Replacing residues in a nanobody against an EndoU nuclease domain

The target is a bacterial EndoU nuclease domain-containing protein from Bacillota, possibly just one domain of it: MLKILRIALKHILEGEINKRGKAVGFHYEGFPTTKGSVIEGTKSIPDDLGVYTGKVEVSGIPKISNGGQSTFFPGNWTSQDVVDAINEAYVNKTFVRGNTYIGTLSTGMKIEMFIDQCGNIISAYPKF

The binder starts as this nanobody, numbered sequentially along its chain: EVQLVESGGGLVQAGGSLRLSCVASGITISKRFMAWYRQPPGNERDWVATIYDDFTLYADSVKGRFTVSRDNAKNTLYLQMNSLEPEDTATYYCWDDSTKIWGQGTLVTVSS

In silico complex, binder last:
């Protein structure tokens, strides 16, 4: 369980610059980091589960995919809540397409996950 | 009141070792999501290591050299630092995820 998240944790909590030089990840603002940040004024109003969007930079490089946006876990969550939510979604996951899976939490929150052929979570984030 | 108090910093020669301690009060550290950060002189505070339950994760720059652990009986988080390099010179901070509280920091200086 925790081994499955090990690969994704830095990606989700800090964001990364991938080998092609692109900013990827960053889906939770509650973990202190100098890498990922949300561009001022771009945050959406959170939904009833606390999920929101915002335009992202990682190490000063704007994200380009998904219109420059990331979808974020609720701001009032702890990092432990993020890990526990992803693990719950992984246990309850349903195949969508390619490497993409969706799990639904008992709260009704949907979490989309990218899972490689070895079963490792590459990325995970809330989905509306 | 929740407090985190770091100690064990000091001056050490390159290649040496130090163990930092973070004594917690007002919380019980068992199984908590906690982390070590460091702030090099003139730079921003960077993540070093995380522990939660028995899971540990390290920044690439310290992997294999640093070990995070805890002693629940002493309510203390540790950072064992081996094979120290001048680039490890920084103020080291303990951080608790659920309270978002930082310790005061302990200075580590690694001379060449």
């Amino acid at each position: 369980m925790l081994k499955i998240l090990r690969i994704a944790l830095k990606h989700i909590l800090e964001g990364e610059i991938n080998k092609r030089g692109k900013a990827v990840g960053f889906h939770y603002e509650g973990f202190p980091t100098t890498k990922g940040s949300v561009i001022e004024g771009t945050k959406s109003i959170p939904d009833d589960l606390g999920v929101y969007t915002g335009k992202v930079e990682v190490s000063g490089i704007p994200k380009i995919s998904n219109g420059g946006q990331s979808t974020f876990f609720p701001g009032n969550w702890t990092s432990q809540d993020v890990v526990d939510a992803i693990n719950e979604a992984y246990v309850n996951k349903t195949f969508v397409r390619g490497n993409t899976y969706i799990g639904t939490l008992s709260t009704g929150m949907k979490i989309e996950m990218f899972i490689d052929q070895c079963g490792n979570i590459i990325s995970a984030y809330p989905k509306f | 009141e929740v407090q985190l108090v770091e100690s064990g910093g000091g001056l050490v020669q390159a290649g040496g070792s130090l163990r930092l301690s973070c004594v917690a009060s007002g919380i019980t550290i068992s199984k908590r999501f906690m982390a070590w950060y460091r702030q090099p002189p003139g730079n921003e505070r960077d993540w070093v290591a995380t522990i939660y339950d028995d899971f540990t994760l390290y920044a690439d720059s310290v992997k294999g050299r640093f070990t995070v652990s805890r002693d629940n009986a002493k309510n203390t988080l540790y950072l064992q630092m081996n094979s120290l390099e001048p680039e490890d010179t920084a103020t080291y901070y303990c951080w608790d995820d659920s309270t978002k509280i930082w310790g005061q920091g302990t200075l580590v200086t690694v001379s060449s």

Every structure and every effect on binding described here comes from computation, not from an experiment.

Problem. What does T50E, in the binder's CDR2, do?

Solution. It is predicted to impair binding. Thr50 only grazes the target's Phe31, and glutamate merely brushes that ring and nearby Leu9. A carboxylate probably gains too little beside these hydrophobic residues to repay lost hydration. The starting design remains the parent, the best so far, on which the next replacements are made.

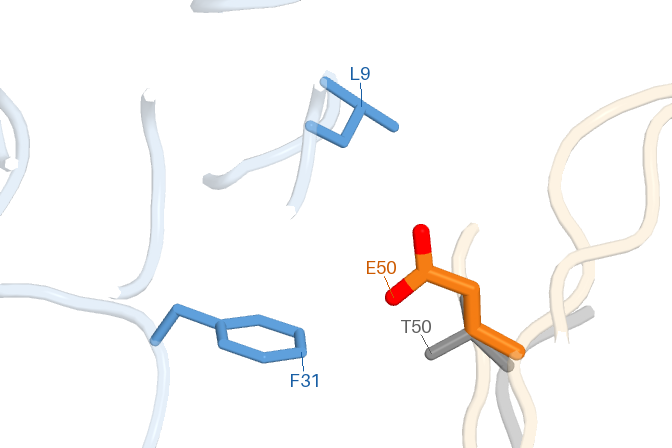
T50E beside target Leu9 and Phe31, with the old side chain gray, the new one orange and the target blue. Throughout, dashed lines are the polar contacts of just the one model drawn; a bond that most other predictions lack is treated as absent in the text.

Problem. What happens with D97Y/S98T/K100T in CDR3?

Solution. Predicted binding is greatly impaired, and no reliable pose emerges. In the parent, Asp97 hydrogen-bonds to the target's Ser79 and to the backbone of Ser79 and Gln80, where a helix begins. Binder Lys100 bonds to target Tyr28 and Gly30, while binder Ser98 hardly participates. Aspartate suits the exposed amides at a helix start, so its loss is a plausible cause, though not an isolated one.

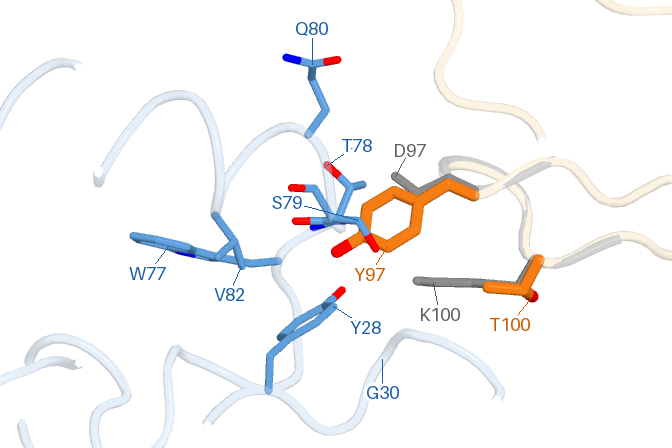
D97Y and K100T overlaid on the parent's pose, near target Tyr28, Gly30, Ser79 and Gln80.

Problem. How does F33T/Y52E, spanning CDR1 and CDR2, fare?

Solution. It is predicted to impair binding severely, leaving no dependable pose. The parent's Phe33 rests against target Phe31, Ser79 and Gln80, and its Tyr52 against target Leu2, Gln80 and Val83. Trading both rings for smaller polar groups probably removes too much hydrophobic cover.

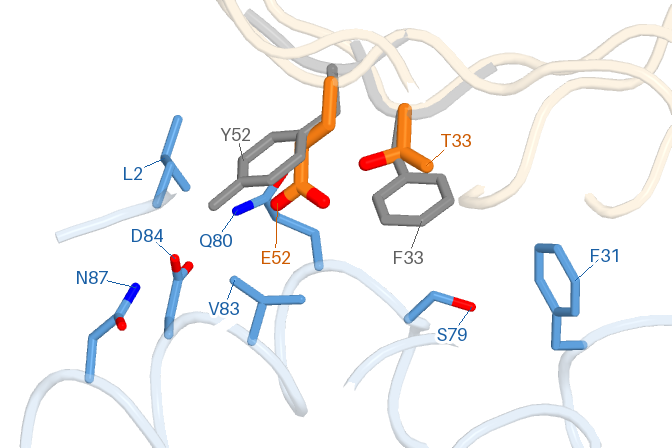
F33T and Y52E overlaid on the parent's pose, near target Leu2, Phe31, Gln80 and Val83.

Problem. What about T56Y/D97N, in CDR2 and CDR3?

Solution. A large impairment is predicted, with the pose unresolved. Binder Thr56 scarcely reaches target Arg6, whereas Asp97 is well connected. Asparagine keeps aspartate's shape but lacks its charge, which may matter at the helix start. The bulky Tyr56 could also contribute.

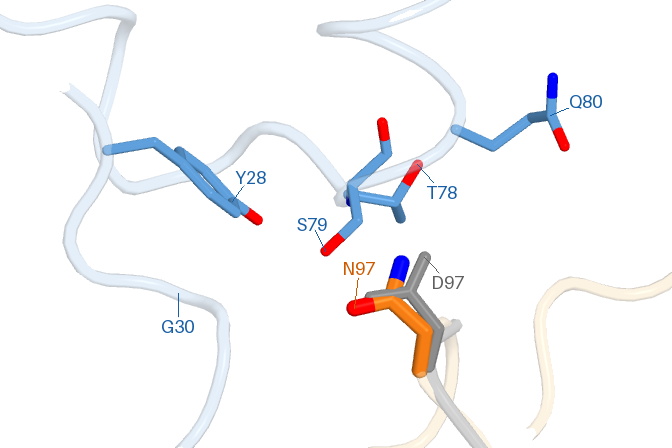
D97N overlaid on the parent's pose, near target Thr78, Ser79 and Gln80.

Problem. What follows from W95I in CDR3?

Solution. Binding is predicted to be impaired. Trp95 lies against target Phe31 and Pro32, but isoleucine makes no lasting contact. The pose shifts, and the binder's framework residues Tyr37 and Glu44 let go of target Pro32 and Thr34. The broad indole seems to hold the binder against this loop.

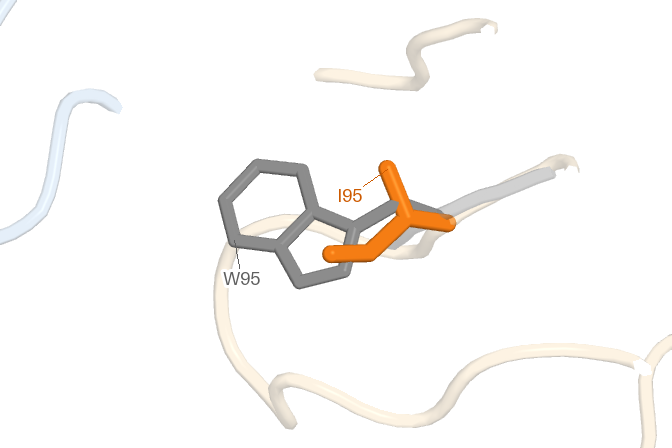
W95I with the parent overlaid on the new pose, and no target residue close enough to draw.

Problem. What does F33S/Y52I/A59E do in CDR1 and CDR2?

Solution. It is predicted to impair binding greatly, and the binder cannot be placed with confidence. Binder Ala59 has no stable contact to lose, so suspicion falls on removing the rings at 33 and 52. Isoleucine preserves hydrophobicity at 52, but that does not rescue this combination.

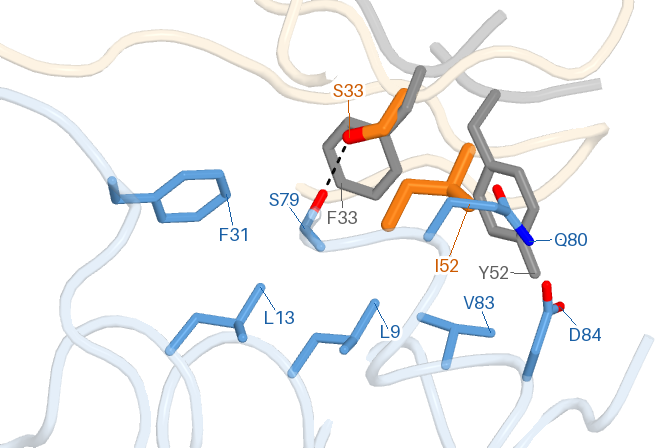
F33S and Y52I near target Leu9, Phe31, Gln80 and Val83.

Problem. And F33I/T56S/Y58F, in the same loops?

Solution. Predicted binding is again sharply impaired, without a trustworthy pose. The parent's Thr56 and Tyr58 only skim target Arg6 and Lys10. Isoleucine, branched next to the backbone, may fit poorly where Phe33 sat, but the three effects cannot be separated.

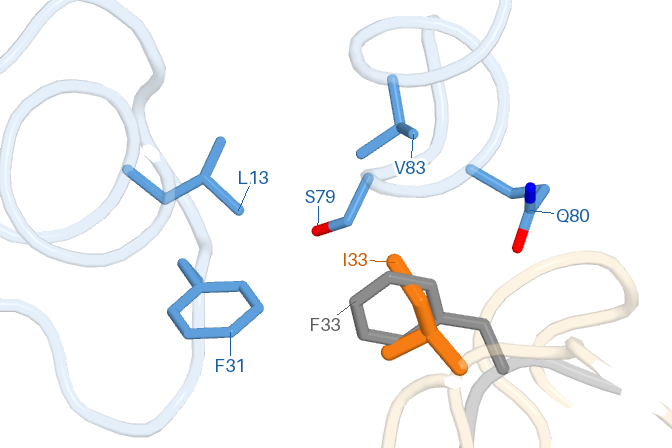
F33I near target Leu13, Phe31, Ser79 and Val83.

Problem. What does F33L do alone?

Solution. It is predicted to improve binding, and this design becomes the parent. Leucine keeps the contact with target Ser79 but gives up those with Phe31 and Gln80, so the contacts do not explain the gain. An aromatic ring is apparently not essential here.

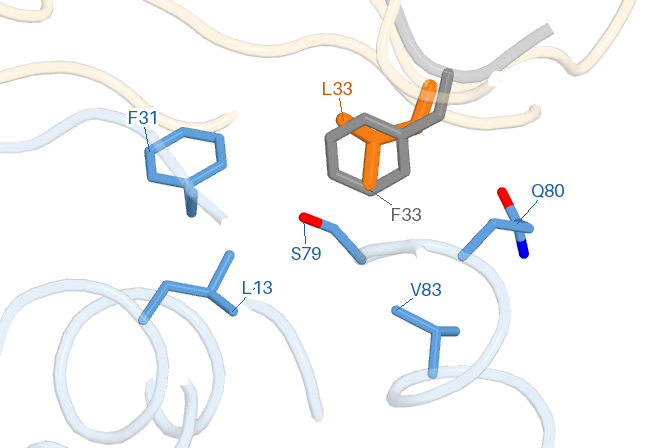
F33L near target Phe31, Ser79, Gln80 and Val83.

Problem. How does T50L/F55D/D97T, in CDR2 and CDR3, compare?

Solution. A large impairment of binding is predicted. Leu50 settles against target Phe31, but Asp55 loses the phenylalanine's contact with target Leu2, and Thr97 makes none of the aspartate's hydrogen bonds. The pose moves, parting binder Trp95 from target Phe31. These losses probably outweigh the new packing.

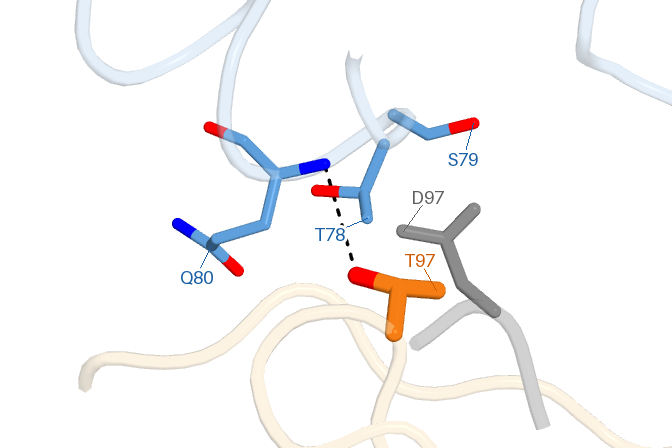
D97T beside target Thr78, Ser79 and Gln80.

Problem. What comes of L33W/Y52P/Y58T in CDR1 and CDR2?

Solution. Binding is predicted to improve, making this the new parent. Where leucine met only target Ser79, Trp33 also reaches Leu9, Leu13, Phe31, Gln80 and Val83, and hydrogen-bonds to Gln80. Binder Pro52 gives up the tyrosine's packing on target Leu9 and Val83, while the backbone of binder Thr58 bonds to target Lys10. Tryptophan may fill space that the tyrosine vacates, although no single replacement can be credited.

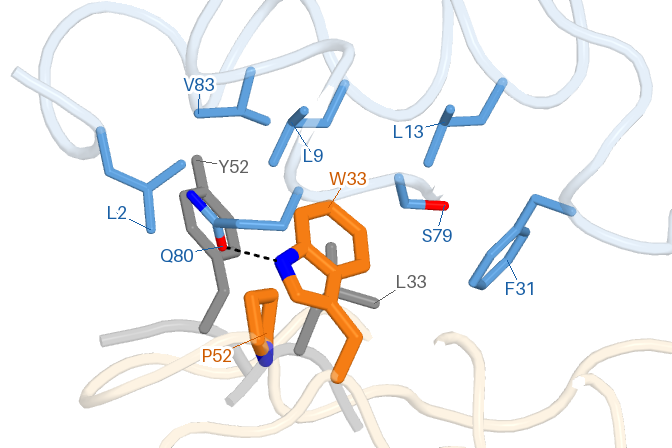
L33W and Y52P near target Leu2, Leu9, Leu13, Phe31, Gln80 and Val83.

Problem. What does T50V/T58Q/D97S do in CDR2 and CDR3?

Solution. It is predicted to impair binding heavily, with no convincing pose. Valine resembles the parent's Thr50, which now contacts target Phe31, and glutamine could in principle keep the backbone bond at 58. That leaves short, neutral Ser97 as the likeliest cause, since it may not reproduce the aspartate's bonds to target Ser79.

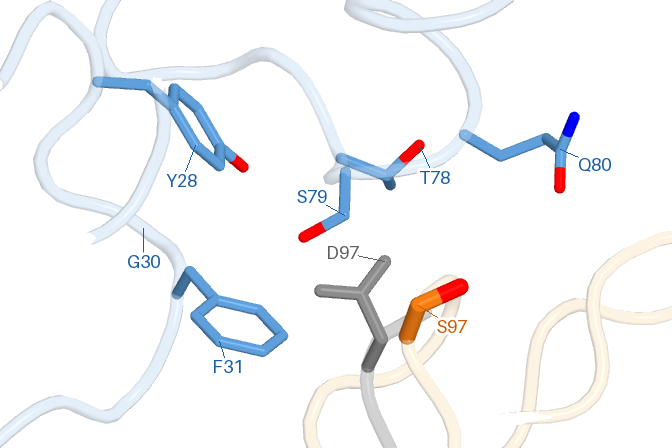
D97S near target Thr78, Ser79 and Gln80.

Problem. What about P52Y/D97E, in those same loops?

Solution. Predicted binding is essentially unchanged, so the parent stays. Tyr52 packs against target Leu2 and Val83, which proline hardly or never reaches. Glu97 keeps the bonds to target Ser79 and adds one to the Gln80 backbone. In a shifted pose, binder Asp54 gains a salt bridge to target Arg6, but binder Tyr37 leaves target Pro32. Gains and losses seem to cancel.

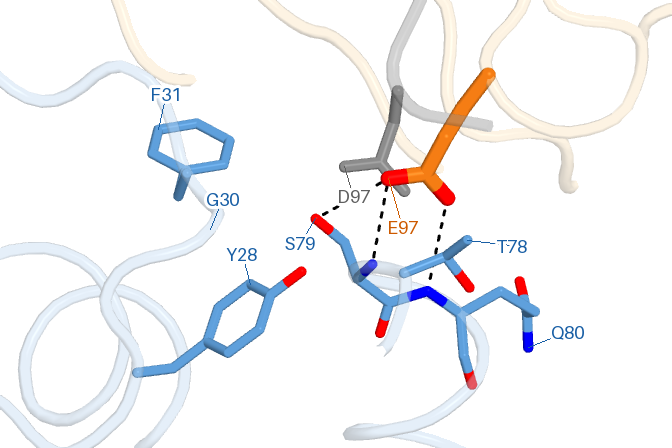
D97E, in the design with P52Y, near target Thr78, Ser79 and Gln80.

Problem. What does D97E do by itself?

Solution. It is predicted to impair binding greatly. Glutamate still bonds to target Ser79, but binder Trp33, Asp46 and Lys100 lose contacts with target Leu9, Thr34 and Tyr28, respectively. The extra methylene may disturb the surrounding fit, a cost that Tyr52 and the shifted pose apparently offset in the previous design.

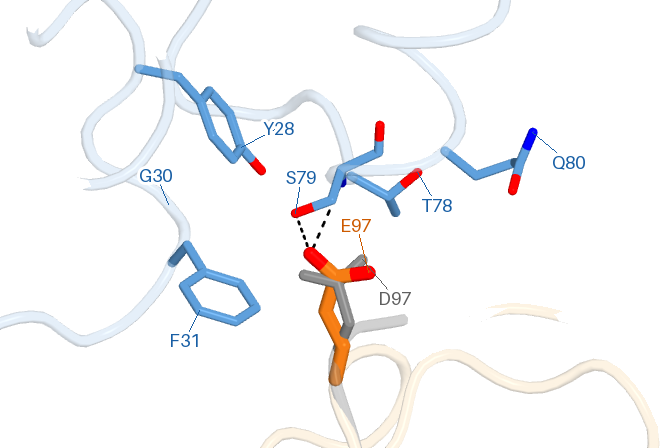
D97E alone, near target Tyr28, Thr78, Ser79 and Gln80.

Problem. How does P52Y/F55L in CDR2 fare?

Solution. Impaired binding is predicted. Tyr52 reaches target Leu9, but Leu55 loses the phenylalanine's contact with that residue, keeping Leu2 and Arg6. Binder Trp33 also leaves target Phe31. Tyrosine at 52 is thus no general remedy, and the smaller side chain at 55 may cover the target's helix less well.

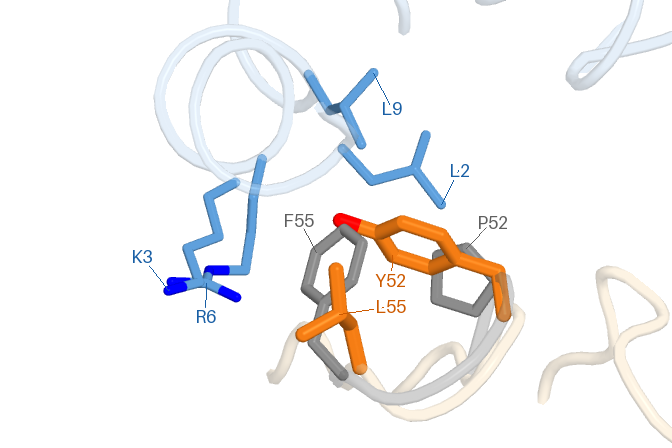
P52Y and F55L near target Leu2, Arg6 and Leu9.

Problem. What happens with T50F/K100N, in CDR2 and CDR3?

Solution. This pair is predicted to improve binding and becomes the parent. Phe50 adds target Leu9 to the threonine's contact with Phe31, while Asn100 forfeits the lysine's bonds to target Tyr28 and Gly30. As the pose shifts, binder Trp47 gains target Leu9 and a hydrogen bond to Glu14, and binder Trp33 exchanges target Leu9, Leu13 and Phe31 for Leu5. A ring at 50 plausibly suits this hydrophobic patch, though its effect is not isolated.

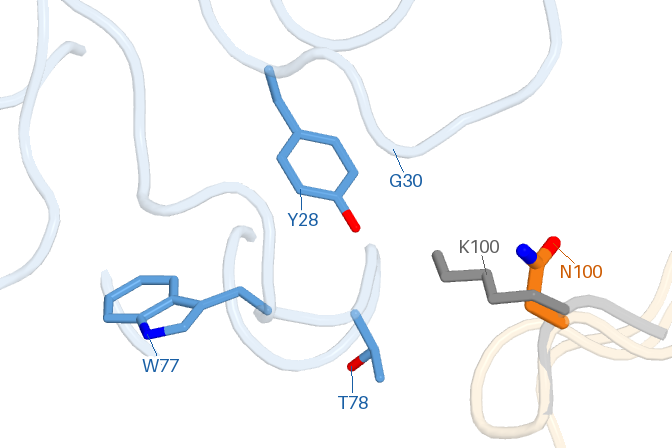
K100N near target Tyr28, Gly30 and Thr78.

Problem. What does F50L/F55A/D97E do in CDR2 and CDR3?

Solution. Predicted binding is strongly impaired, and the pose shifts. Leu50 keeps target Phe31 but loses Leu9. Ala55 keeps only target Leu2, where phenylalanine also covered Met1 and Leu5. Glu97 lacks the aspartate's bond to the target's Gln80 backbone. All three losses may contribute.

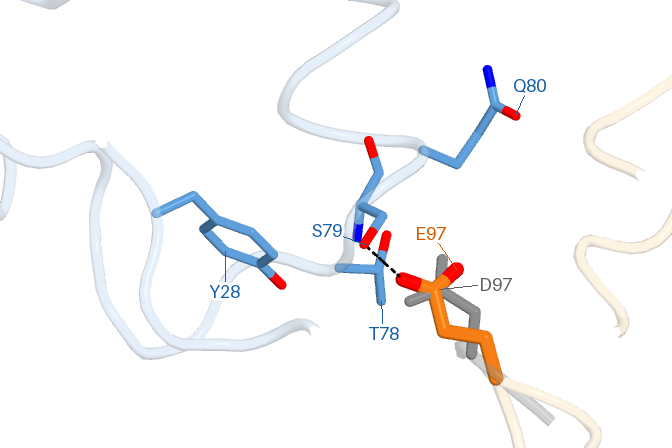
D97E near target Tyr28, Thr78, Ser79 and Gln80.

Problem. How does W33Q/F55M/D97N, touching all three CDRs, fare?

Solution. It is predicted to impair binding greatly, and no credible pose results. The binder gives up the indole lying on target Leu5 and Val83, the ring covering target Met1 and Leu2, and the charge beside target Ser79. Any of these could be responsible.

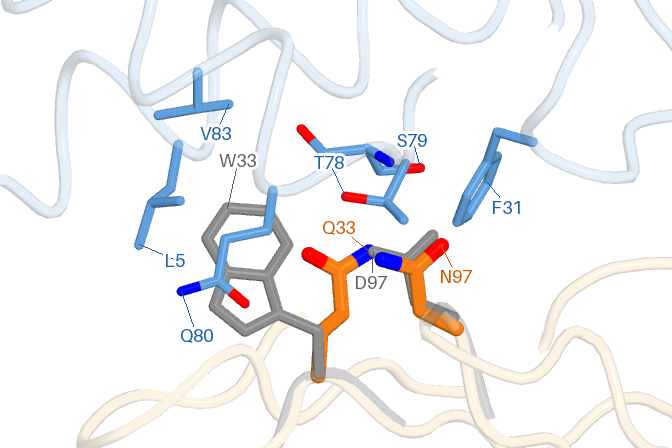
W33Q and D97N overlaid on the parent's pose, near target Leu5, Ser79, Gln80 and Val83.

The best design overall carries F33W/T50F/Y52P/Y58T/K100N. It is predicted to bind far better than the start, through a confidently modelled interface: EVQLVESGGGLVQAGGSLRLSCVASGITISKRWMAWYRQPPGNERDWVAFIPDDFTLTADSVKGRFTVSRDNAKNTLYLQMNSLEPEDTATYYCWDDSTNIWGQGTLVTVSS

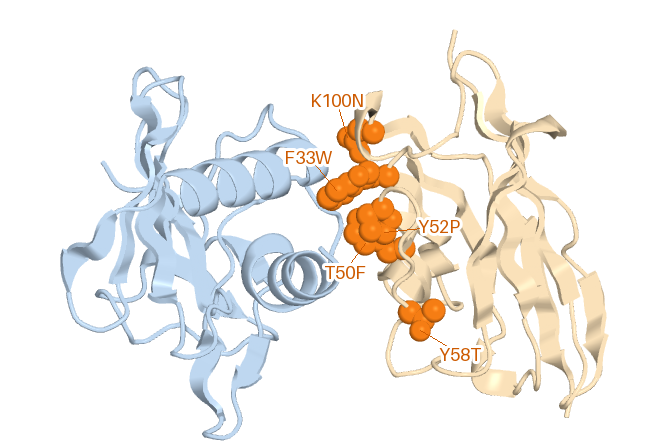
The final complex, with the target pale blue, the binder pale orange and the changed side chains as orange spheres.

What, then, does this target want? The predictions favor broad hydrophobic cover of its helices. Binder Trp33 spans target Leu5, Gln80 and Val83, and binder Phe50 and Trp47 cover target Leu9 and Phe31. Binder Pro52, Phe55 and Leu57 line the target's N-terminal end. Around target Pro32, the predictions favor aromatic residues: Trp95, supported by the framework's Tyr37 and Trp102.

The main polar anchor is binder Asp97, whose short, charged side chain meets the target backbone at Ser79 and Gln80. No design replacing it improves predicted binding, even with glutamate. The hydrogen bonds of binder Lys100, by contrast, appear dispensable.

The predictions argue against glutamate at binder position 50 and against shrinking Trp95 to isoleucine. Less directly, since these replacements come in combinations, they discourage polar or beta-branched residues at 33 and giving up the ring at 55.